User: Here is a minibinder designed against a DUF465 domain-containing protein from Pseudomonadota.

Target: MRDKIDTECFREYAKLRELRINHRDLDDLIDRLSHDPLVDQLRIRRLKKRRLILKDMITRLESDIIPDLDA

Starting design: MSKSKKLKLSKEEIEELEEKLDELEELGDELDETFDKKVDEYDEVVEEAKKEGKKPPKYSKFIGDEIFELWSALMAAIHAIIELLLEVRRRQ

The predicted pose of the binder on its target:
Amino acid sequence: MRDKIDTECFREYAKLRELRINHRDLDDLIDRLSHDPLVDQLRIRRLKKRRLILKDMITRLESDIIPDLDA
Amino acid sequence: MSKSKKLKLSKEEIEELEEKLDELEELGDELDETFDKKVDEYDEVVEEAKKEGKKPPKYSKFIGDEIFELWSALMAAIHAIIELLLEVRRRQ
């Protein structure tokens, strides 16, 4: 039933898409900052940690949407 | 010409942005820790469910939309300020 494509599934897909865009933007920002000798290294370190958190969010949300089945 | 932002900030305004960025970064560290703790809790729930042959809860449901949205909004704010500061410095 198309009405059973629930709002939760759609929201999870929208969230995943947003997180993937944010990960791409963050990765690009870190690369640019890494070539700037005036940038505070603590700031870069924080961004790198958040990139890892964001990647973990994406991986786990992907598992919610497309579960790993034993069959 | 239209590509140029024509953005010019005084030295005092730049210092204010740096201070705001520092405040947001500290808030970000706290939110990162809160999120890490929530994820650890989730992993424990998942592990226990698997040992009992039960279906674990969904990650997004356990974490809750509020944490995702707050974390994302804070990251967007931090990112935007960093981009602004980079743009200002390129003009000097």
């Amino acid at each position: 039933m198309r009405d059973k494509i629930d709002t939760e599934c759609f929201r999870e897909y929208a969230k995943l898409r947003e997180l993937r865009i944010n990960h791409r933007d963050l990765d690009d920002l870190i690369d640019r900052l890494s070539h700037d000798p005036l940038v505070d290294q603590l700031r870069i370190r924080r961004l790198k940690k958040r990139r890892l958190i964001l990647k973990d969010m994406i991986t786990r949300l992907e598992s919610d949407i497309i579960p790993d089945l034993d069959a | 010409m239209s590509k140029s932002k024509k953005l010019k900030l005084s030295k005092e305004e730049i210092e204010e942005l740096e201070e705001k960025l520092d405040e947001l970064e500290e808030l970000g560290d706290e939110l990162d820790e809160t999120f890490d703790k929530k994820v650890d809790e989730y992993d424990e729930v998942v592990e226990e469910a698997k040992k009992e042959g039960k279906k674990p809860p969904k990650y997004s449901k356990f974490i809750g939309d509020e944490i995702f949205e707050l974390w994302s909004a804070l990251m967007a704010a931090i990112h935007a300020i960093i981009e602004l500061l980079l743009e200002v410095r390129r003009r000097q």

How does it sit?

Reply: Its first helix lays acidic side chains along target Arg43, Arg46, Lys49 and Arg50. The second reaches target Asp64, while the third packs against a hydrophobic stretch including target Leu29, Ile53 and Met57. All structures and outcomes here are model predictions, untested by experiment. The best design so far is the template for each step.

User: Take K58F, Y59F, S60V and F68N. Binder Lys58 and Ser60 contact target Glu12 and Asp64, while Tyr59 and Phe68 share target Met57. True or false: variant and template bind about equally?

Reply: True, as predicted, so the template stays. Phe59 keeps the backbone hydrogen bond to target Asp64, Val60 packs against target Lys15 and Leu61, and Asn68 touches only Lys15. New packing may offset the lost polar contacts with target Glu12.

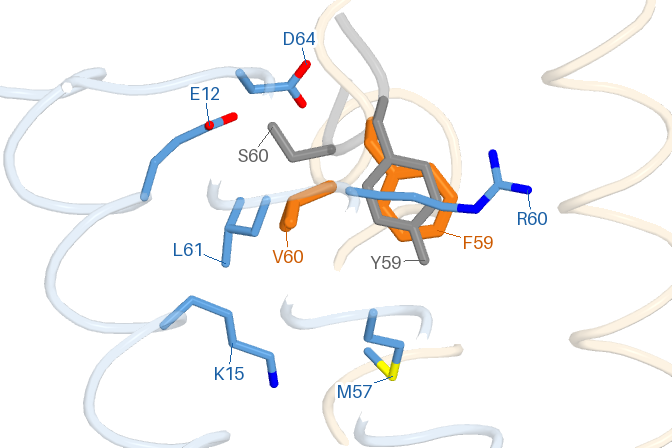
Y59F and S60V near target Glu12, Leu61 and Asp64, with old side chains gray, new ones orange and target residues blue. In every panel, a dashed line is a polar contact in that particular model; the discussion ignores those that don't recur across predictions.

User: Next come Y59R, F68W, H79N and E83D. Binder Tyr59 and Phe68 touch target Met57, His79 touches target Asp25 and Leu29, and Glu83 pairs with target Arg32. Does the association weaken or strengthen?

Reply: It is predicted to weaken greatly, with no reliable pose. Putting arginine beside target Arg60 may contribute, but the four effects cannot be separated.

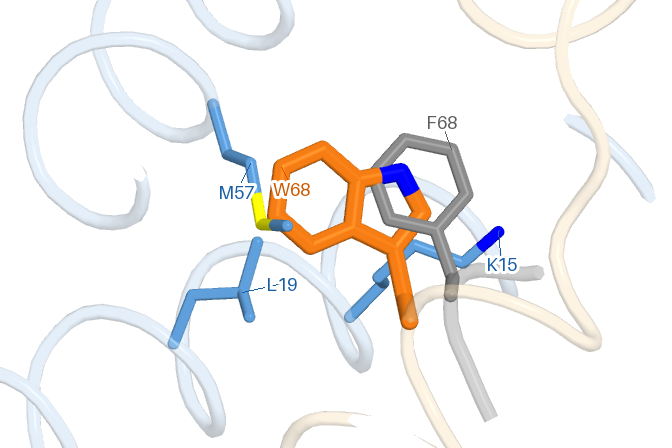
F68W overlaid on the template's pose, near target Lys15, Leu19 and Met57.

User: Consider E18L, F35I, F68L and H79D. Binder Glu18 pairs with target Arg43, Phe35 and Phe68 meet target Met57, and His79 meets target Asp25. Is binding raised, lowered or preserved?

Reply: Sharply lowered in the prediction, and the binder cannot be placed with confidence. Perhaps the new aspartate repels target Asp25 while the smaller side chains leave gaps.

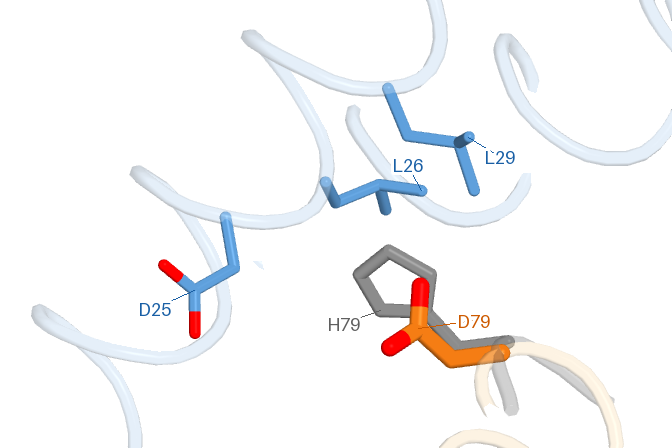
H79D overlaid on the template's pose, near target Asp25, Leu26 and Leu29.

User: Do E25R, G28S, S60E and F68Y weaken the interaction? Binder Glu25 pairs with target Arg43, Gly28 grazes target Arg50, Ser60 bonds to target Glu12, and Phe68 touches target Lys15 and Met57.

Reply: Yes, the modelled interaction is far weaker, without a dependable pose. Like charges are plausible culprits: Arg25 would face target arginines, and Glu60 target acids.

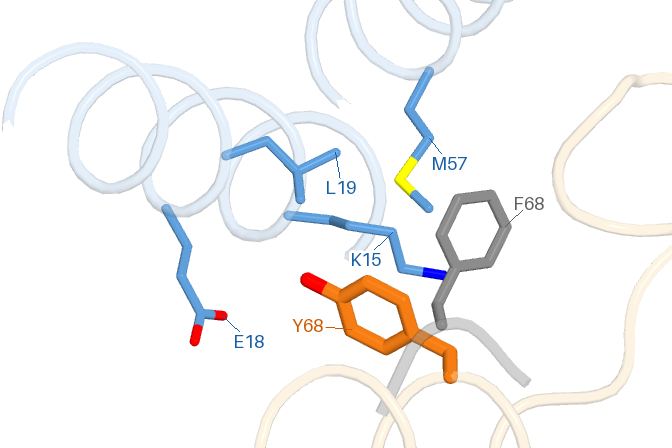
F68Y overlaid on the template's pose, near target Lys15, Glu18 and Met57.

User: Would E25D with H79I tighten or loosen the grip? Binder Glu25 has its salt bridge to target Arg43, and His79 rests on target Asp25 and Leu29.

Reply: Tighten it, by prediction, making this the template. Binder Asp25 forms salt bridges with target Arg43, Arg46 and Arg50, and Ile79 adds contact with target Leu26. Both better charge pairing and nonpolar packing could contribute.

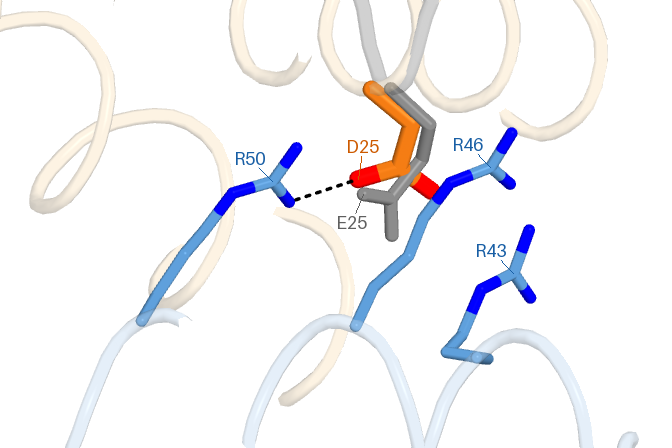
E25D beside target Arg43, Arg46 and Arg50.

User: In this step, M75F replaces a methionine lying against target Leu26 and Arg50. True or false: binding stays about equal?

Reply: False; the variant is predicted to bind worse. Phe75 keeps target Arg50 but loses Leu26, suggesting that a flexible chain fits here better than a rigid ring.

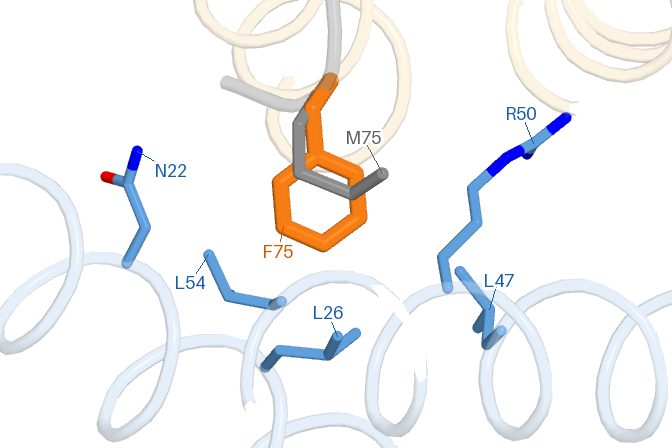
M75F near target Asn22, Leu26 and Arg50.

User: Binder Gly28 only brushes target Arg50. Does G28I weaken or strengthen the association?

Reply: It strengthens the predicted association and is carried forward. Ile28 packs against target Arg50, probably filling empty space, and replacing glycine may steady the helix. The gain comes although binder Glu18 and Asp22 lose their salt bridges to target Arg43.

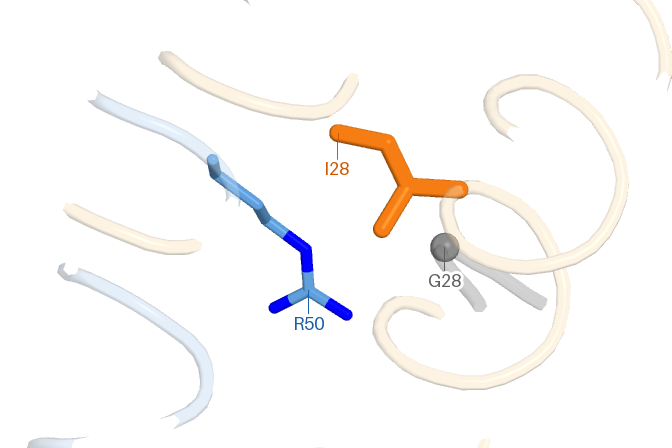
G28I beside target Arg50.

User: Consider Y42D with I79Q. Binder Tyr42 hardly reaches target Arg60, and Ile79 covers target Asp25, Leu26 and Leu29. What happens to binding?

Reply: Computed binding drops steeply, and the pose moves. Asp42 gains a salt bridge to target Arg60, but Gln79 retains only target Leu29. A polar amide likely suits those leucines poorly, though neither replacement is isolated.

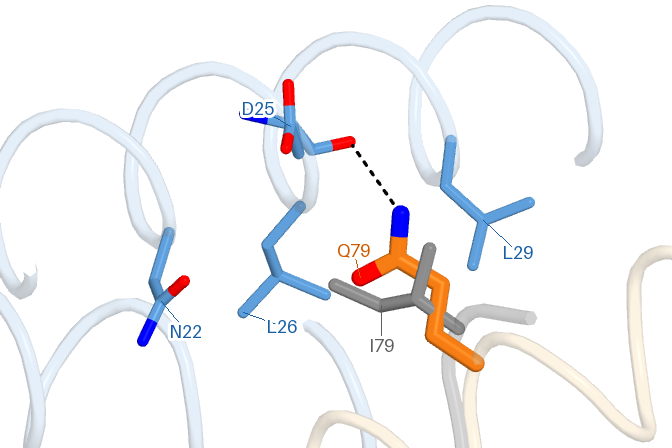
I79Q near target Asp25, Leu26 and Leu29.

User: Does S60A weaken the interaction? Binder Ser60 hydrogen-bonds to target Glu12 and, through the backbone, to target Asp64.

Reply: Yes, severely in the prediction, which yields no trustworthy pose. Losing the hydroxyl may matter, but valine was tolerated here alongside other replacements, so that bond alone is an incomplete explanation.

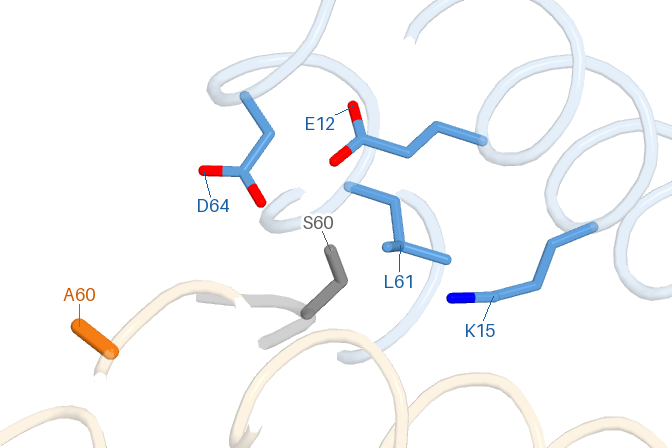
S60A overlaid on the template's pose, near target Glu12 and Asp64.

User: Would Y42L with F68P tighten or loosen the grip? Binder Tyr42 skims target Arg60, and Phe68 packs against target Lys15, Met57 and Leu61.

Reply: The predicted grip is much looser, with no convincing placement. Proline is the likelier cause, since it removes the ring and can disrupt the third helix.

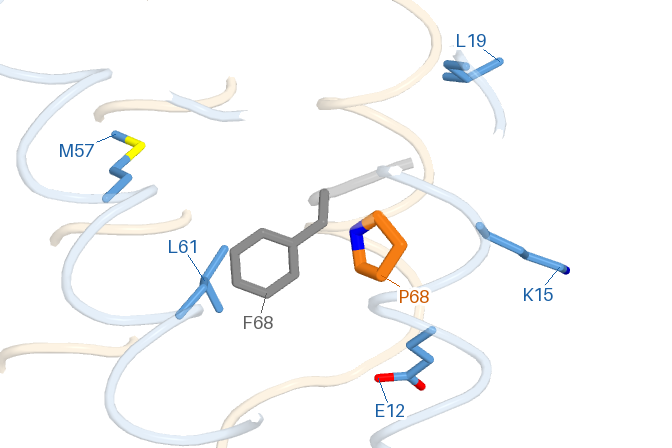
F68P near target Lys15, Met57 and Leu61.

User: Now F35Y, S60A, E69D and W71Y. Binder Phe35 and Trp71 share target Ile53 and Met57, Ser60 bonds to target Glu12, and Glu69 has no lasting contact. True or false: binding is about equal?

Reply: False; predicted binding improves, and all four enter the template. Tyr35 keeps its packing and adds a hydrogen bond to target Asp56, a plausible source of gain. Tyr71 covers target Ile53, Leu54 and Met57, Ala60 touches target Glu12, and Asp69 grazes target Lys15. Binder Asp65 also gains a salt bridge to target Arg11. No replacement earns individual credit, and the contacts do not explain why S60A is now tolerated.

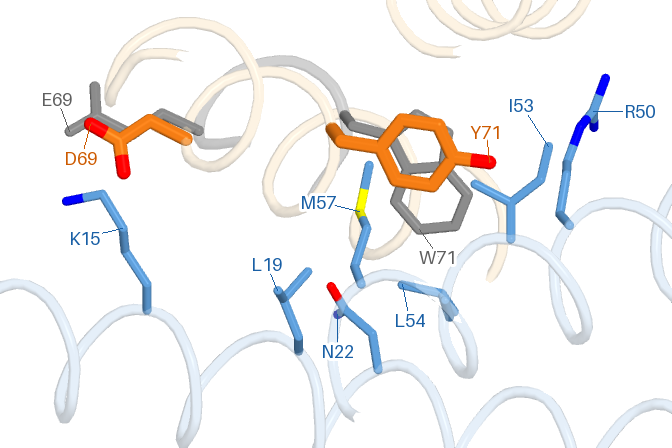
W71Y and E69D near target Lys15, Ile53, Leu54 and Met57.

User: Binder Ala60 touches target Glu12 and has a backbone bond to target Asp64. Does A60T weaken or strengthen the association?

Reply: Neither, according to the prediction, so alanine stays. Thr60 hydrogen-bonds to target Glu12 but loses the Asp64 bond, possibly an even trade.

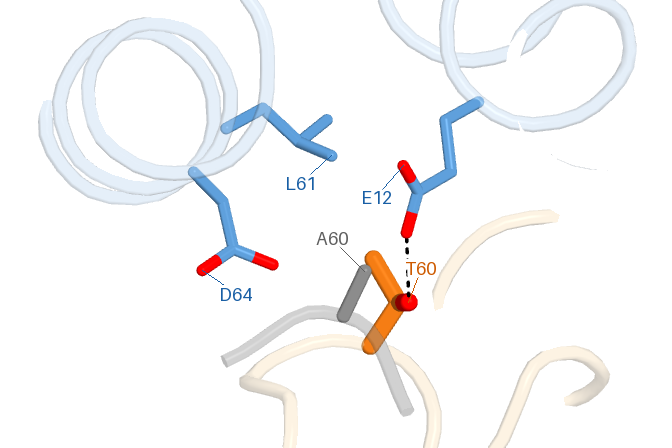
A60T near target Glu12, Leu61 and Asp64.

User: Consider D65L, where the aspartate pairs with target Arg11 and Lys15. Does it raise, lower or preserve binding?

Reply: It preserves predicted binding, leaving the template unchanged. Leu65 packs against target Arg11, so the salt bridges appear to add little beyond what packing can supply.

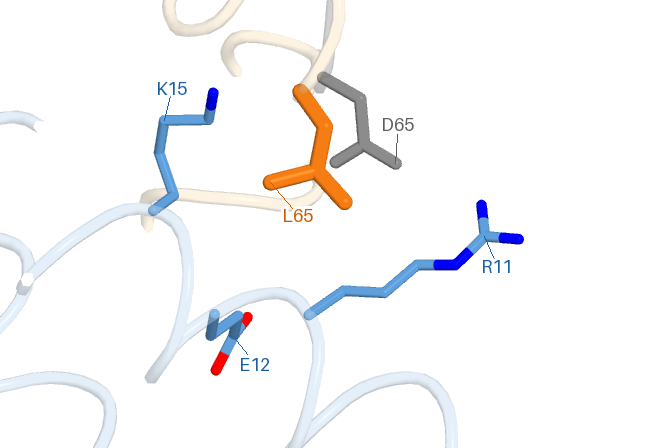
D65L near target Arg11, Glu12 and Lys15.

User: Binder Asp32 lies against target Ile53. Does D32Q weaken the interaction?

Reply: Yes, the computed loss is large. Gln32 touches target Ile53 and Met57, but the binder shifts, and its Tyr35 loses target Ile53 and Asp56. This spot near target Arg50 may prefer a short, acidic side chain.

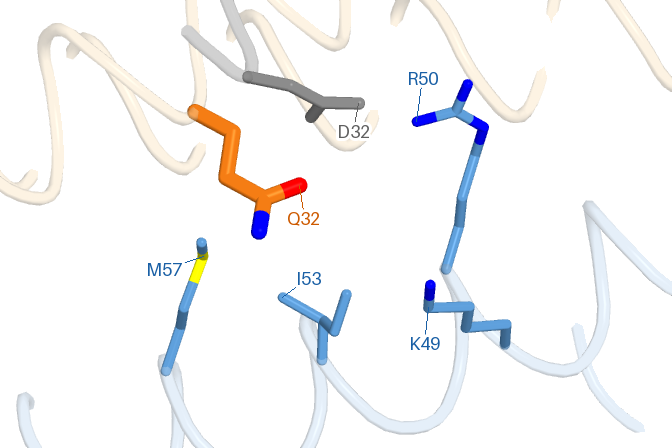
D32Q near target Arg50, Ile53 and Met57.

User: Would D32V with A76L tighten or loosen the grip? Binder Asp32 meets target Ile53, and Ala76 just reaches target Asn22.

Reply: It is expected to loosen greatly. The pose changes, Val32 scarcely contacts target Ile53 and Met57, and Leu76 finds no stable partner. Losing the acid may again matter, though Leu76 could share the blame.

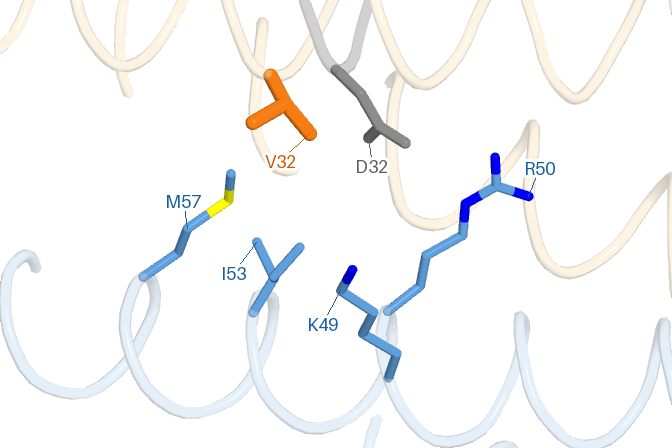
D32V near target Arg50, Ile53 and Met57.

User: Take D25I, Y59W, Y71F and I79F. Binder Asp25 pairs with the target's arginine cluster, Tyr59 touches target Arg60 and Leu61, Tyr71 target Leu54, and Ile79 target Leu26. True or false: binding is about equal?

Reply: False; predicted binding is far worse, and no credible pose emerges. Removing the acid from the arginine cluster probably hurts, and larger rings at binder positions 59 and 79 may crowd the interface.

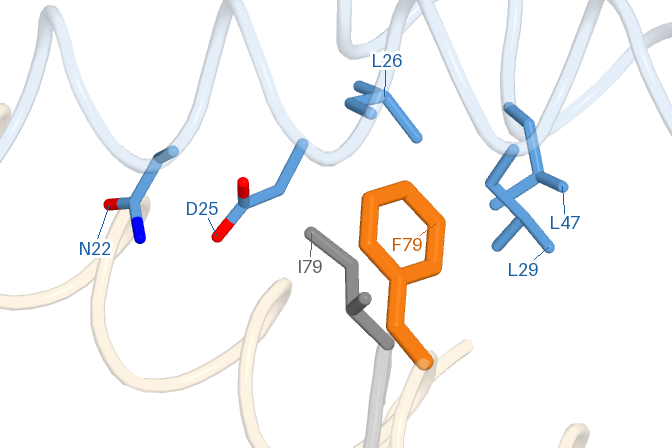
I79F overlaid on the template's pose, near target Asp25, Leu26 and Leu29.

User: Do D29E, D32Y, K58R and F68D weaken or strengthen the association? Binder Asp29 pairs with target Arg50, Asp32 touches target Ile53, Lys58 target Asp64, and Phe68 target Lys15, Met57 and Leu61.

Reply: They greatly weaken it in the model, displacing the binder. Glu29 keeps its salt bridge and Tyr32 spreads over target Arg50, Ile53 and Met57, but Arg58 and Asp68 make little contact. Binder Tyr35 again loses target Asp56, perhaps because the bulkier Tyr32 dislodges it.

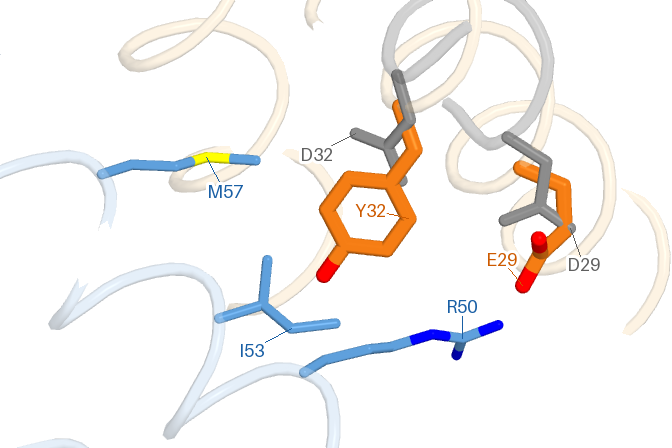
D32Y and D29E near target Arg50, Ile53 and Met57, with the old binder overlaid on the new pose.

User: Which design is best overall, and what does this target want?

Reply: The best carries E25D, G28I, F35Y, S60A, E69D, W71Y and H79I. It has a confidently modelled interface and is predicted to bind far better than the start.

Final design: MSKSKKLKLSKEEIEELEEKLDELDELIDELDETYDKKVDEYDEVVEEAKKEGKKPPKYAKFIGDEIFDLYSALMAAIIAIIELLLEVRRRQ

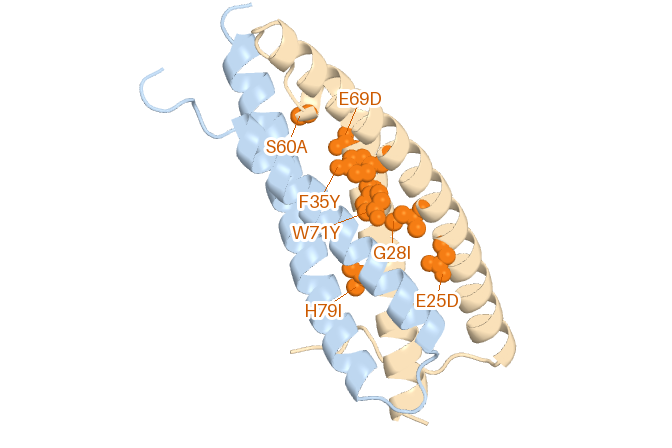
The whole final complex, with the target pale blue, the binder pale orange and side chains changed from the start as orange spheres.

The predictions favor acids at binder positions 25 and 29 facing the target's arginine cluster, with Ile28 packed against target Arg50 and a short aspartate kept at 32. They favor aromatic rings at binder positions 35, 59, 68 and 71 around target Ile53, Leu54, Met57 and Leu61, with Tyr35 also bonding to target Asp56. Binder Met75 and Ile79 suit target Leu26 and Leu29. Binder position 65 accepts aspartate or leucine, while position 60 takes small residues depending on context.

The predictions argue against replacing binder Asp32 or putting a ring at 75. Less certainly, since those replacements come in groups, they disfavor losing the acid at 25, proline at 68, and polar or bulky side chains at 79.